The target, a TlpA family protein disulfide reductase from Saprospiraceae: MFYTALFILSFYSFPASGVLPNALTLPTKDTLFIPVYNYDELKPLITKDNDTTYVINFWATWCTPCVQELPYFVELNKTFKNQAFRLILVSLDFKKDYIRKLQPFVVERSLESNVVVLEDNHSSYWIDDIDKTWSGSIPATLVFKGNQRAFYERTFHDPDELKEIVKPYLNL

The starting design, an 84-residue minibinder: MLEINDKGEKSRTRPLDAEVRGRKFTLLGLQLEPDEETNGAEYIAMARFRDENGEDFEVETLVPRSELTEETVIAALLDEYLDQ

Predicted starting complex, target first:
């Protein structure tokens, strides 16, 4: 019985993940499950030097053109699921909106495995560090594999446009 | 320039320089949404700014529907921040 395992953990030392194992934790809509990173924590995820092709999209729920193009990134992710490929959707949502807007948006669109939040109050540094040409406007997209990279401060018009940008990194 | 979605929410995604009370700021993002408690007579404005020291902050305020220009909304938000 699932409940029986919970009872044992109430009276002894537990893992660093809290009093109860994750399997016994019952998430609610009022509990944030989307990872929140400062830039020092995000940077290793977007500067990896390996044979995987990464697409990093900077967006927010309040950004109309960002939301309009998200289906194209979803299609990209489905198309290359069997390749060495990873999509990371970095939210720049307001802190007060993480639970109110971002989390429901992510669940409704089944983006739980792709969305992280960047929360860092030194944007003059991390905008420049990500790409010196970036104004900080969203949507913005970084595509990279090892030393090959391109940065796009623009909206995409359809999923084929994105696929053609990514294919060369995958030798397709 | 403010962009409007199909829910009547307005936003700005491009940075914009602003100055209030002799202090300089950069708007990094702005959202306006109708306040449902007032049946849209007021809007909830929320924004992220960068100050002169390169420090970001978020601020929100209520703005009457009759005062929904970028200039009036930015001024209201920065006045809210500076009055703290």
């Amino acid at each position: 019985m699932f409940y029986t395992a919970l009872f044992i953990l109430s009276f002894y030392s537990f893992p660093a993940s809290g009093v109860l194992p994750n399997a016994l934790t019952l998430p609610t809509k009022d509990t944030l499950f989307i990872p929140v990173y400062n830039y020092d924590e995000l940077k290793p995820l977007i500067t990896k030097d390996n044979d995987t092709t990464y697409v990093i999209n900077f967006w927010a729920t309040w950004c109309t053109p960002c939301v309009q193009e998200l289906p194209y990134f979803v299609e990209l992710n489905k198309t290359f699921k069997n390749q060495a490929f990873r999509l990371i959707l970095v939210s720049l949502d307001f802190k007060k909106d993480y639970i109110r807007k971002l989390q429901p948006f992510v669940v409704e669109r089944s983006l739980e495995s792709n969305v992280v939040v960047l929360e860092d109050n030194h944007s003059s540094y991390w905008i420049d560090d990500i790409d010196k040409t970036w104004s900080g406007s969203i949507p913005a997209t970084l595509v990279f594999k090892g030393n090959q990279r391109a940065f796009y401060e623009r909206t995409f018009h359809d999923p084929d446009e994105l696929k053609e940008i990514v294919k060369p990194y995958l030798n397709l | 320039m403010l962009e409007i979605n199909d829910k009547g929410e307005k936003s700005r995604t491009r940075p914009l320089d602003a100055e209030v009370r002799g202090r300089k700021f950069t708007l990094l993002g702005l959202q306006l949404e109708p306040d449902e408690e007032t049946n849209g007579a007021e809007y909830i404005a929320m924004a992220r700014f960068r100050d002169e020291n390169g420090e970001d902050f978020e601020v929100e305020t209520l703005v009457p529907r009759s005062e929904l220009t970028e200039e009036t909304v930015i001024a209201a938000l920065l006045d809210e921040y500076l009055d703290q």

The site lay mostly on the target's loops and the helices next to them. It took in Trp62 through Pro65, Leu92 through Lys101, Asp120 through Ser124, and Gly136 through Ile138, offering two aromatic rings, Trp62 and Phe94, among polar and charged groups. The binder met this surface with several strands and a loop. All structures and binding outcomes described here were predicted by a computer model, and none was measured.

Leu30Phe, in the binder's fourth strand, was predicted to diminish binding sharply. Leu30 had only grazed the target's Trp62 and Phe94, and with phenylalanine the binder could no longer be placed reliably. An extra ring near two aromatics might look attractive, but there may have been no room for it.

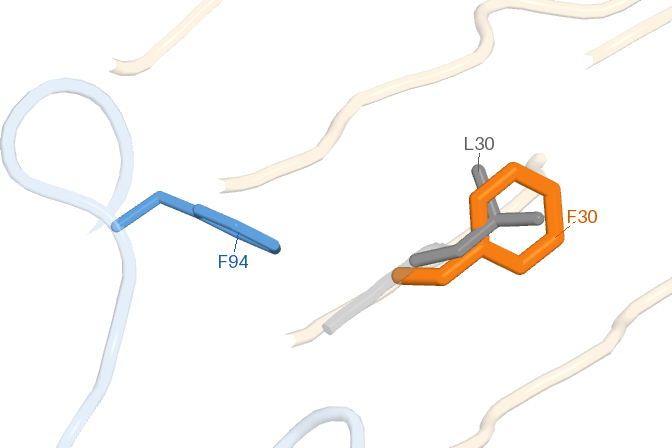
Leu30Phe laid onto the parent's pose near target Phe94, with the old side chain in gray, the new one in orange and the target in blue. In every panel, a dashed line is a polar contact in that particular model; the text counts only contacts that most of the models share.

Glu9Asp, in the second strand, came out behind in the prediction. The glutamate had just reached the target's Lys101, whereas aspartate made no lasting contact. It carried the same charge on a side chain one carbon shorter, so lost reach was a plausible cause.

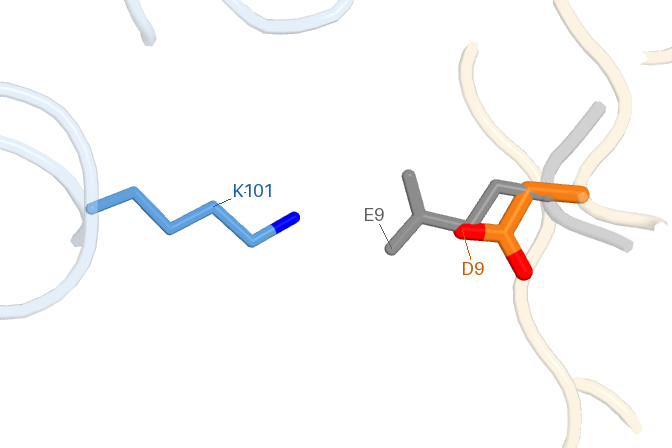
Glu9Asp beside the target's Lys101.

The Glu58Ala mutation in the sixth strand was expected to reduce affinity greatly. Glu58 had rested against the target's Phe94 and hydrogen-bonded to the backbone of Lys95. Alanine offered little packing surface and no side-chain hydrogen bond, and the mutant's binding geometry was uncertain.

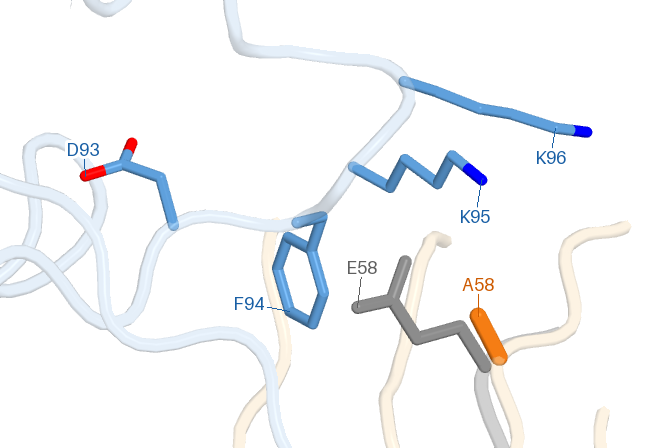
Glu58Ala laid onto the parent's pose, with target residues Asp93 through Lys96.

Glu58Leu was also predicted to bind far worse. Leucine could in principle have covered the target's Phe94, but it could not bond to the Lys95 backbone, and no dependable complex emerged. Hydrophobic bulk alone apparently could not replace the glutamate.

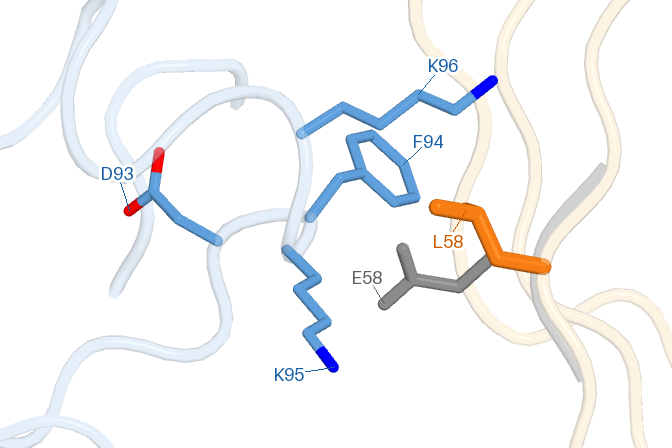
Glu58Leu overlaid on the parent's pose, near target Phe94 and Lys95.

Further back along that strand, Asp56Glu was computed to be strongly unfavorable. Asp56 had paired its backbone with that of the target's Asn121, nestled against Asn121 and Ser123, and hydrogen-bonded to both the side chain and backbone of Ser123. Glutamate kept the Ser123 bonds but lost the backbone pairing and the packing against Ser123. Elsewhere, the binder's Arg48 lost its bonds to the target backbone at Leu92 and Asp93, and binder Glu55 let go of target His122. One extra carbon seemed enough to disturb the surrounding fit.

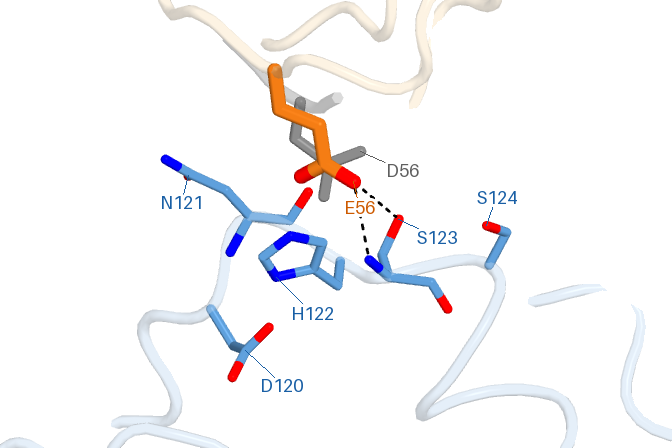
Asp56Glu with target residues Asp120 through Ser124.

The Glu58Arg mutant fell far behind the parent sequence in the prediction. It had no trustworthy placement from which to read contacts. Putting a longer, positive side chain where glutamate had met the target's Phe94 and Lys95 may have caused crowding, or repulsion from Lys95 and Lys96. Together with the alanine and leucine results, this suggested that both the shape and the acidic tip of glutamate mattered.

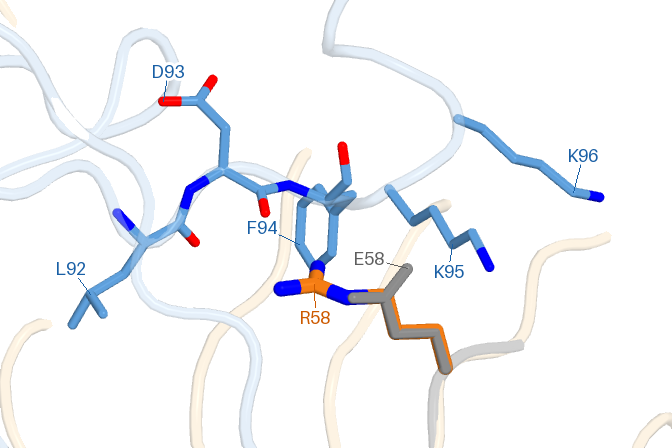
Glu58Arg laid onto the parent's pose, with target residues Leu92 through Lys96.

Asp56Asn was predicted to bind much worse. Asparagine preserved the backbone pairing with the target's Asn121 and added a bond to the backbone of Asp120. However, it lost the bond to the Ser123 backbone, and the binder's Arg50 stopped bonding to Ser123 too. Since the size was nearly unchanged, the likely problem was trading a charged hydrogen-bond acceptor for a neutral amide.

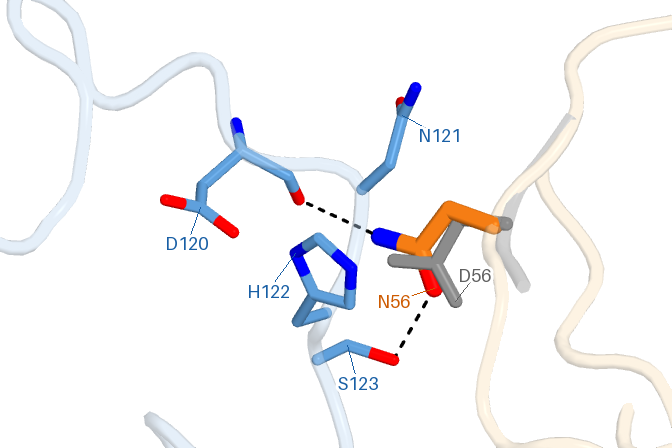
Asp56Asn with target residues Asp120 through Ser123.

In the second strand, Ser11Leu was expected to reduce affinity by a wide margin. Ser11 had sat against the target's Trp62 and hydrogen-bonded to its backbone, while the leucine mutant found no well-defined position. Leucine removed the hydroxyl and added bulk, probably where only a small side chain fitted.

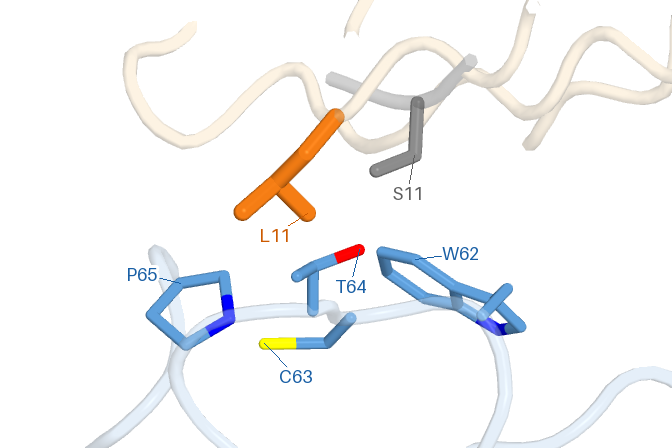
Ser11Leu beside target residues Trp62 through Pro65.

Arg14His, in the loop after that strand, was predicted to boost binding. Arginine had simply leaned on the target's Ser137, and histidine kept that contact while adding a hydrogen bond to it. A compact ring able to donate or accept such a bond may have suited the small serine better than a long, flexible chain. His14 became part of the parent sequence.

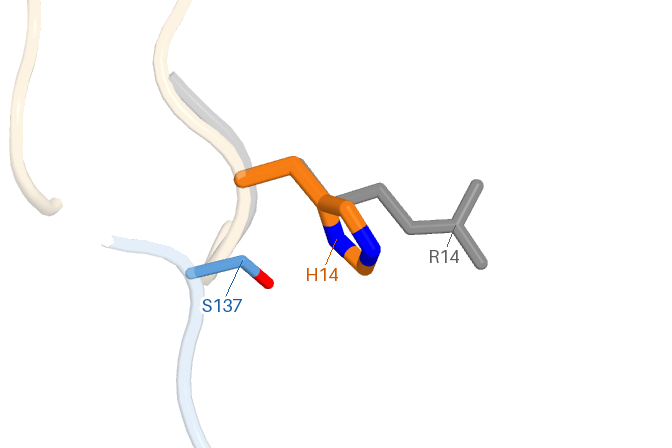
Arg14His next to the target's Ser137.

Glu33Gly, in the fourth strand, was computed to be highly unfavorable. It removed the side chain that had formed a salt bridge with the target's Arg100, and the arrangement of the two proteins became uncertain. Glycine also tends to destabilize strands, so this mutant alone could not separate a lost charge from a loosened fold.

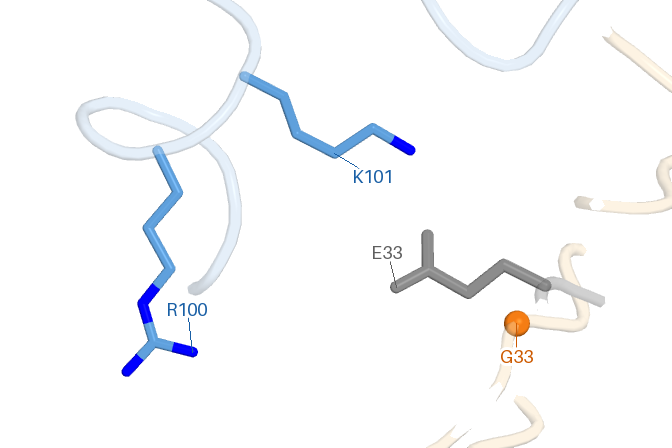
Glu33Gly with the target's Arg100 and Lys101.

The loop mutation Thr13Ile was predicted to diminish binding severely. In the parent sequence, Thr13 touched the target's Trp62, Cys63 and Ile138. Its backbone hydrogen-bonded to Ser137, and both its backbone and its hydroxyl bonded to the backbone of Ile138. Isoleucine kept the Ser137 bond and lay against Cys63 and Pro65, but lost Trp62 and Ile138 altogether. Both side chains branch at the same point, which suggested that threonine's hydroxyl and smaller size were what seated the loop.

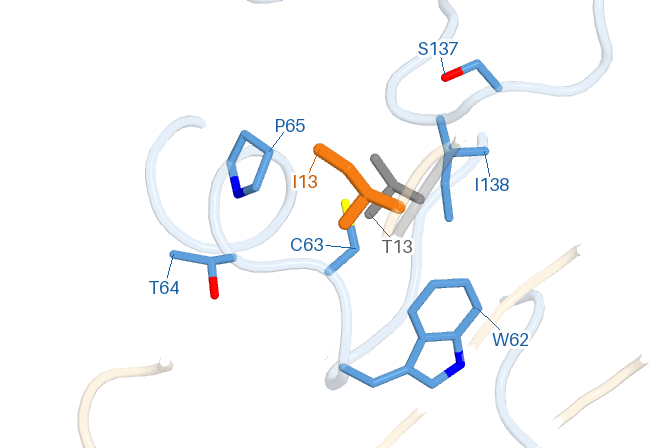
Thr13Ile among target residues Trp62 through Pro65, Ser137 and Ile138.

Ile4Val, in the first strand, came out ahead in the prediction. Either residue only brushed the target's Thr64, so the contacts did not explain the gain. Val4 was carried forward alongside His14.

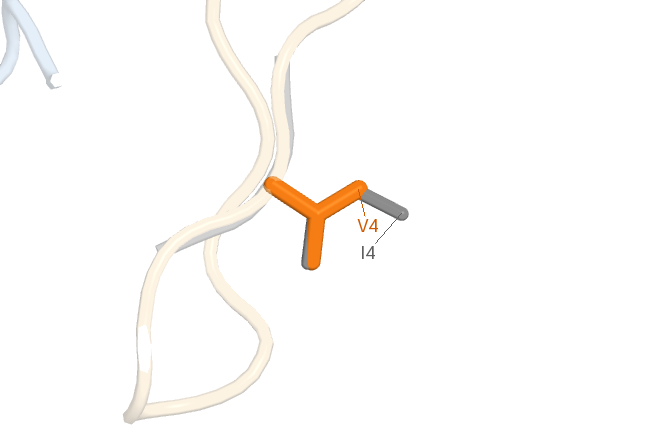
Ile4Val, with no target residue close enough to be drawn.

Glu33Lys left predicted binding about unchanged, and was not kept. By this point Glu33 formed salt bridges with both Arg100 and Lys101 of the target. Lysine made no persistent contact, and the binder's Glu60 also lost its packing against target Lys96. Those salt bridges therefore looked dispensable, making a weakened strand the more plausible reading of the glycine result.

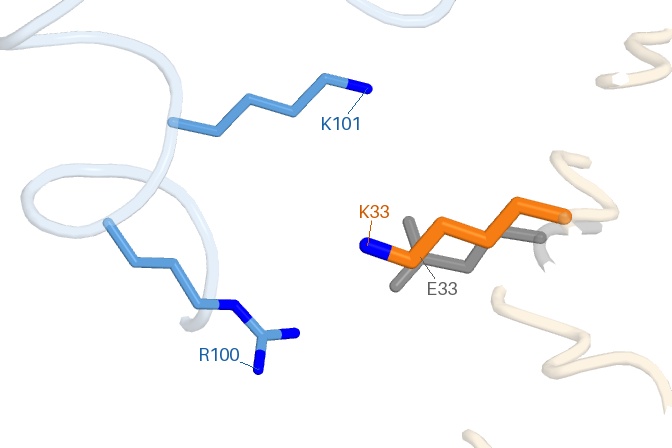
Glu33Lys with the target's Arg100 and Lys101.

The double mutant Thr13Leu/His14Tyr was predicted to bind far worse. The parent's loop had hydrogen-bonded to the target's Ser137 and Ile138, but with these larger residues the binder could not be positioned with any certainty. Losing the threonine hydroxyl would fit the Thr13Ile result, although the two mutations' effects could not be separated.

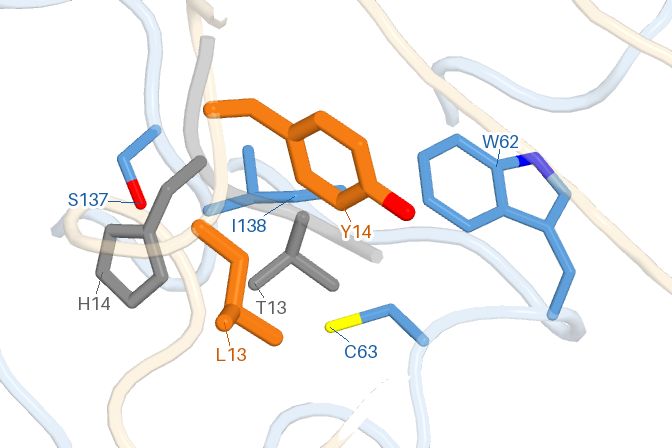
Thr13Leu/His14Tyr laid onto the parent's pose, with target Trp62, Cys63, Ser137 and Ile138.

With Asp56Gln, a large drop in affinity was expected. Glutamine retained the backbone pairing with the target's Asn121 and the bond to the Ser123 side chain, but not the one to its backbone. The binder also lost Arg50's bond to Ser123, Thr13's backbone pairing with Ile138 and Glu60's packing against Lys96. Longer, neutral or both, every replacement had fared poorly, suggesting that this spot favored aspartate's length and charge together.

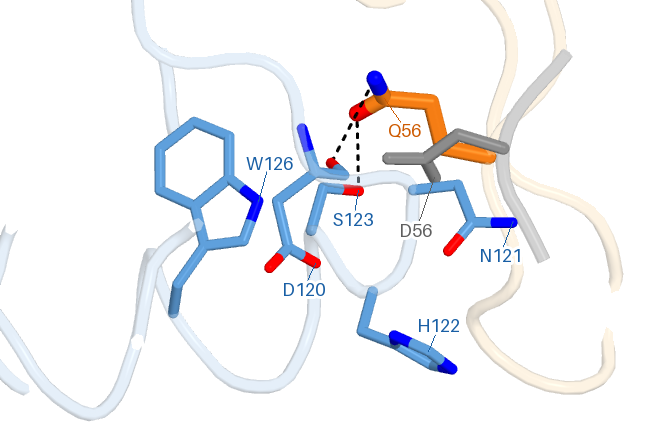
Asp56Gln with target residues Asp120 through Ser123 and Trp126.

Gln31Arg/Arg65Glu was expected to enhance affinity. In the fourth strand, Gln31 had lain against the target's Trp62. Arginine kept that contact, extended to Phe94 and formed a salt bridge with Asp97, despite coming near the target's positive Arg100 and Lys101. Its flat, charged end is generally well suited to aromatic rings and carboxylates. Binder position 65, in a loop, had no stable contact before or after. Arg31 thus offered the visible explanation, but neither mutation was tested alone. Both entered the parent sequence.

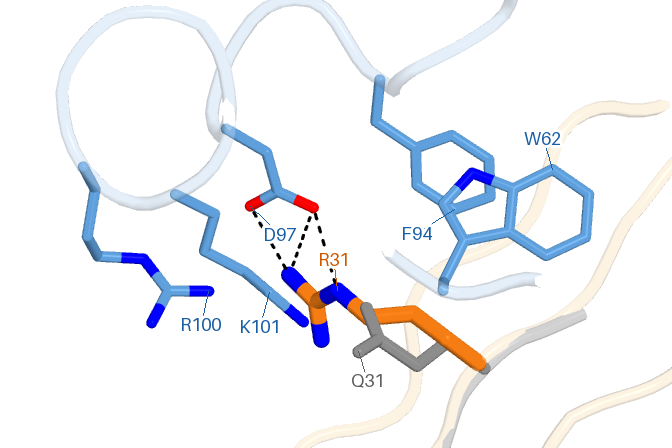
Gln31Arg among the target's Trp62, Phe94, Asp97, Arg100 and Lys101.

Val4Ile/His14Arg, which restored two starting residues, came out behind in the prediction. Position 4 still only skimmed the target's Thr64, while Arg14 lost the hydrogen bond to Ser137 and hardly reached it. The binder's Thr13 also lost its backbone pairing with target Ile138, although binder Glu3 gained contact with Pro65. This agreed with the earlier single mutants and hinted that histidine helped position the loop, without showing how much each reversal cost.

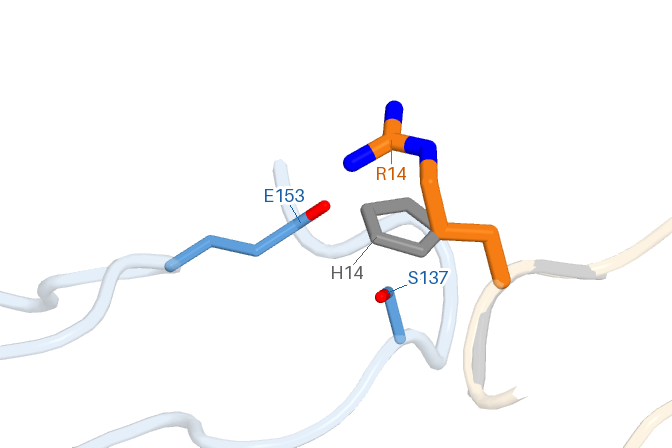
His14Arg with the target's Ser137 and Glu153.

The best design overall carried Ile4Val/Arg14His/Gln31Arg/Arg65Glu. It was predicted to bind far better than the starting design, and its interface was modelled with confidence.

Its sequence: MLEVNDKGEKSRTHPLDAEVRGRKFTLLGLRLEPDEETNGAEYIAMARFRDENGEDFEVETLVPESELTEETVIAALLDEYLDQ

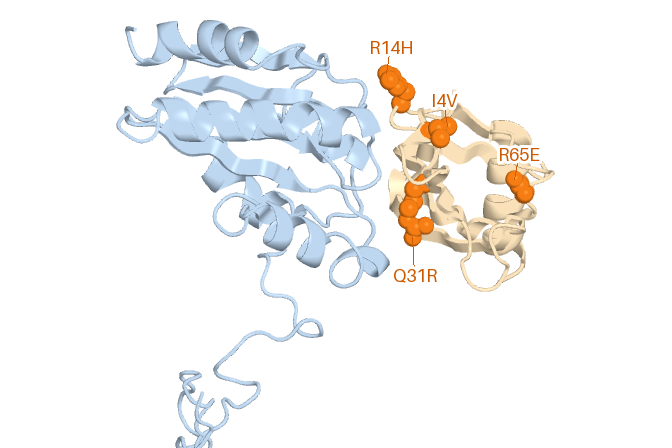
The whole final complex, with the target in pale blue, the binder in pale orange and the side chains that differ from the start as orange spheres.

Against this target, the predictions favored closely fitted polar side chains that could hydrogen-bond to exposed backbone. On the binder, these were Ser11 facing the target's Trp62, Thr13 facing Ile138, Asp56 facing Ser123, and Glu58 facing Lys95 while resting on Phe94. The binder's Pro15, Met46, Arg48, Arg50 and Glu60 supported the interface but were never varied.

Around that core, the predictions preferred histidine at binder position 14 for bonding to target Ser137, and glutamate over aspartate at 9 for reaching Lys101. They also favored valine at 4, for no evident reason, and arginine at 31, tested only with Glu65, against the target's Trp62, Phe94 and Asp97. Binder position 33 tolerated either charge. The changes to avoid, by these predictions, were glycine at 33, an aromatic ring at 30, larger hydrophobic residues at 11 or 13, loss of the glutamate at 58, and even conservative substitutes for Asp56.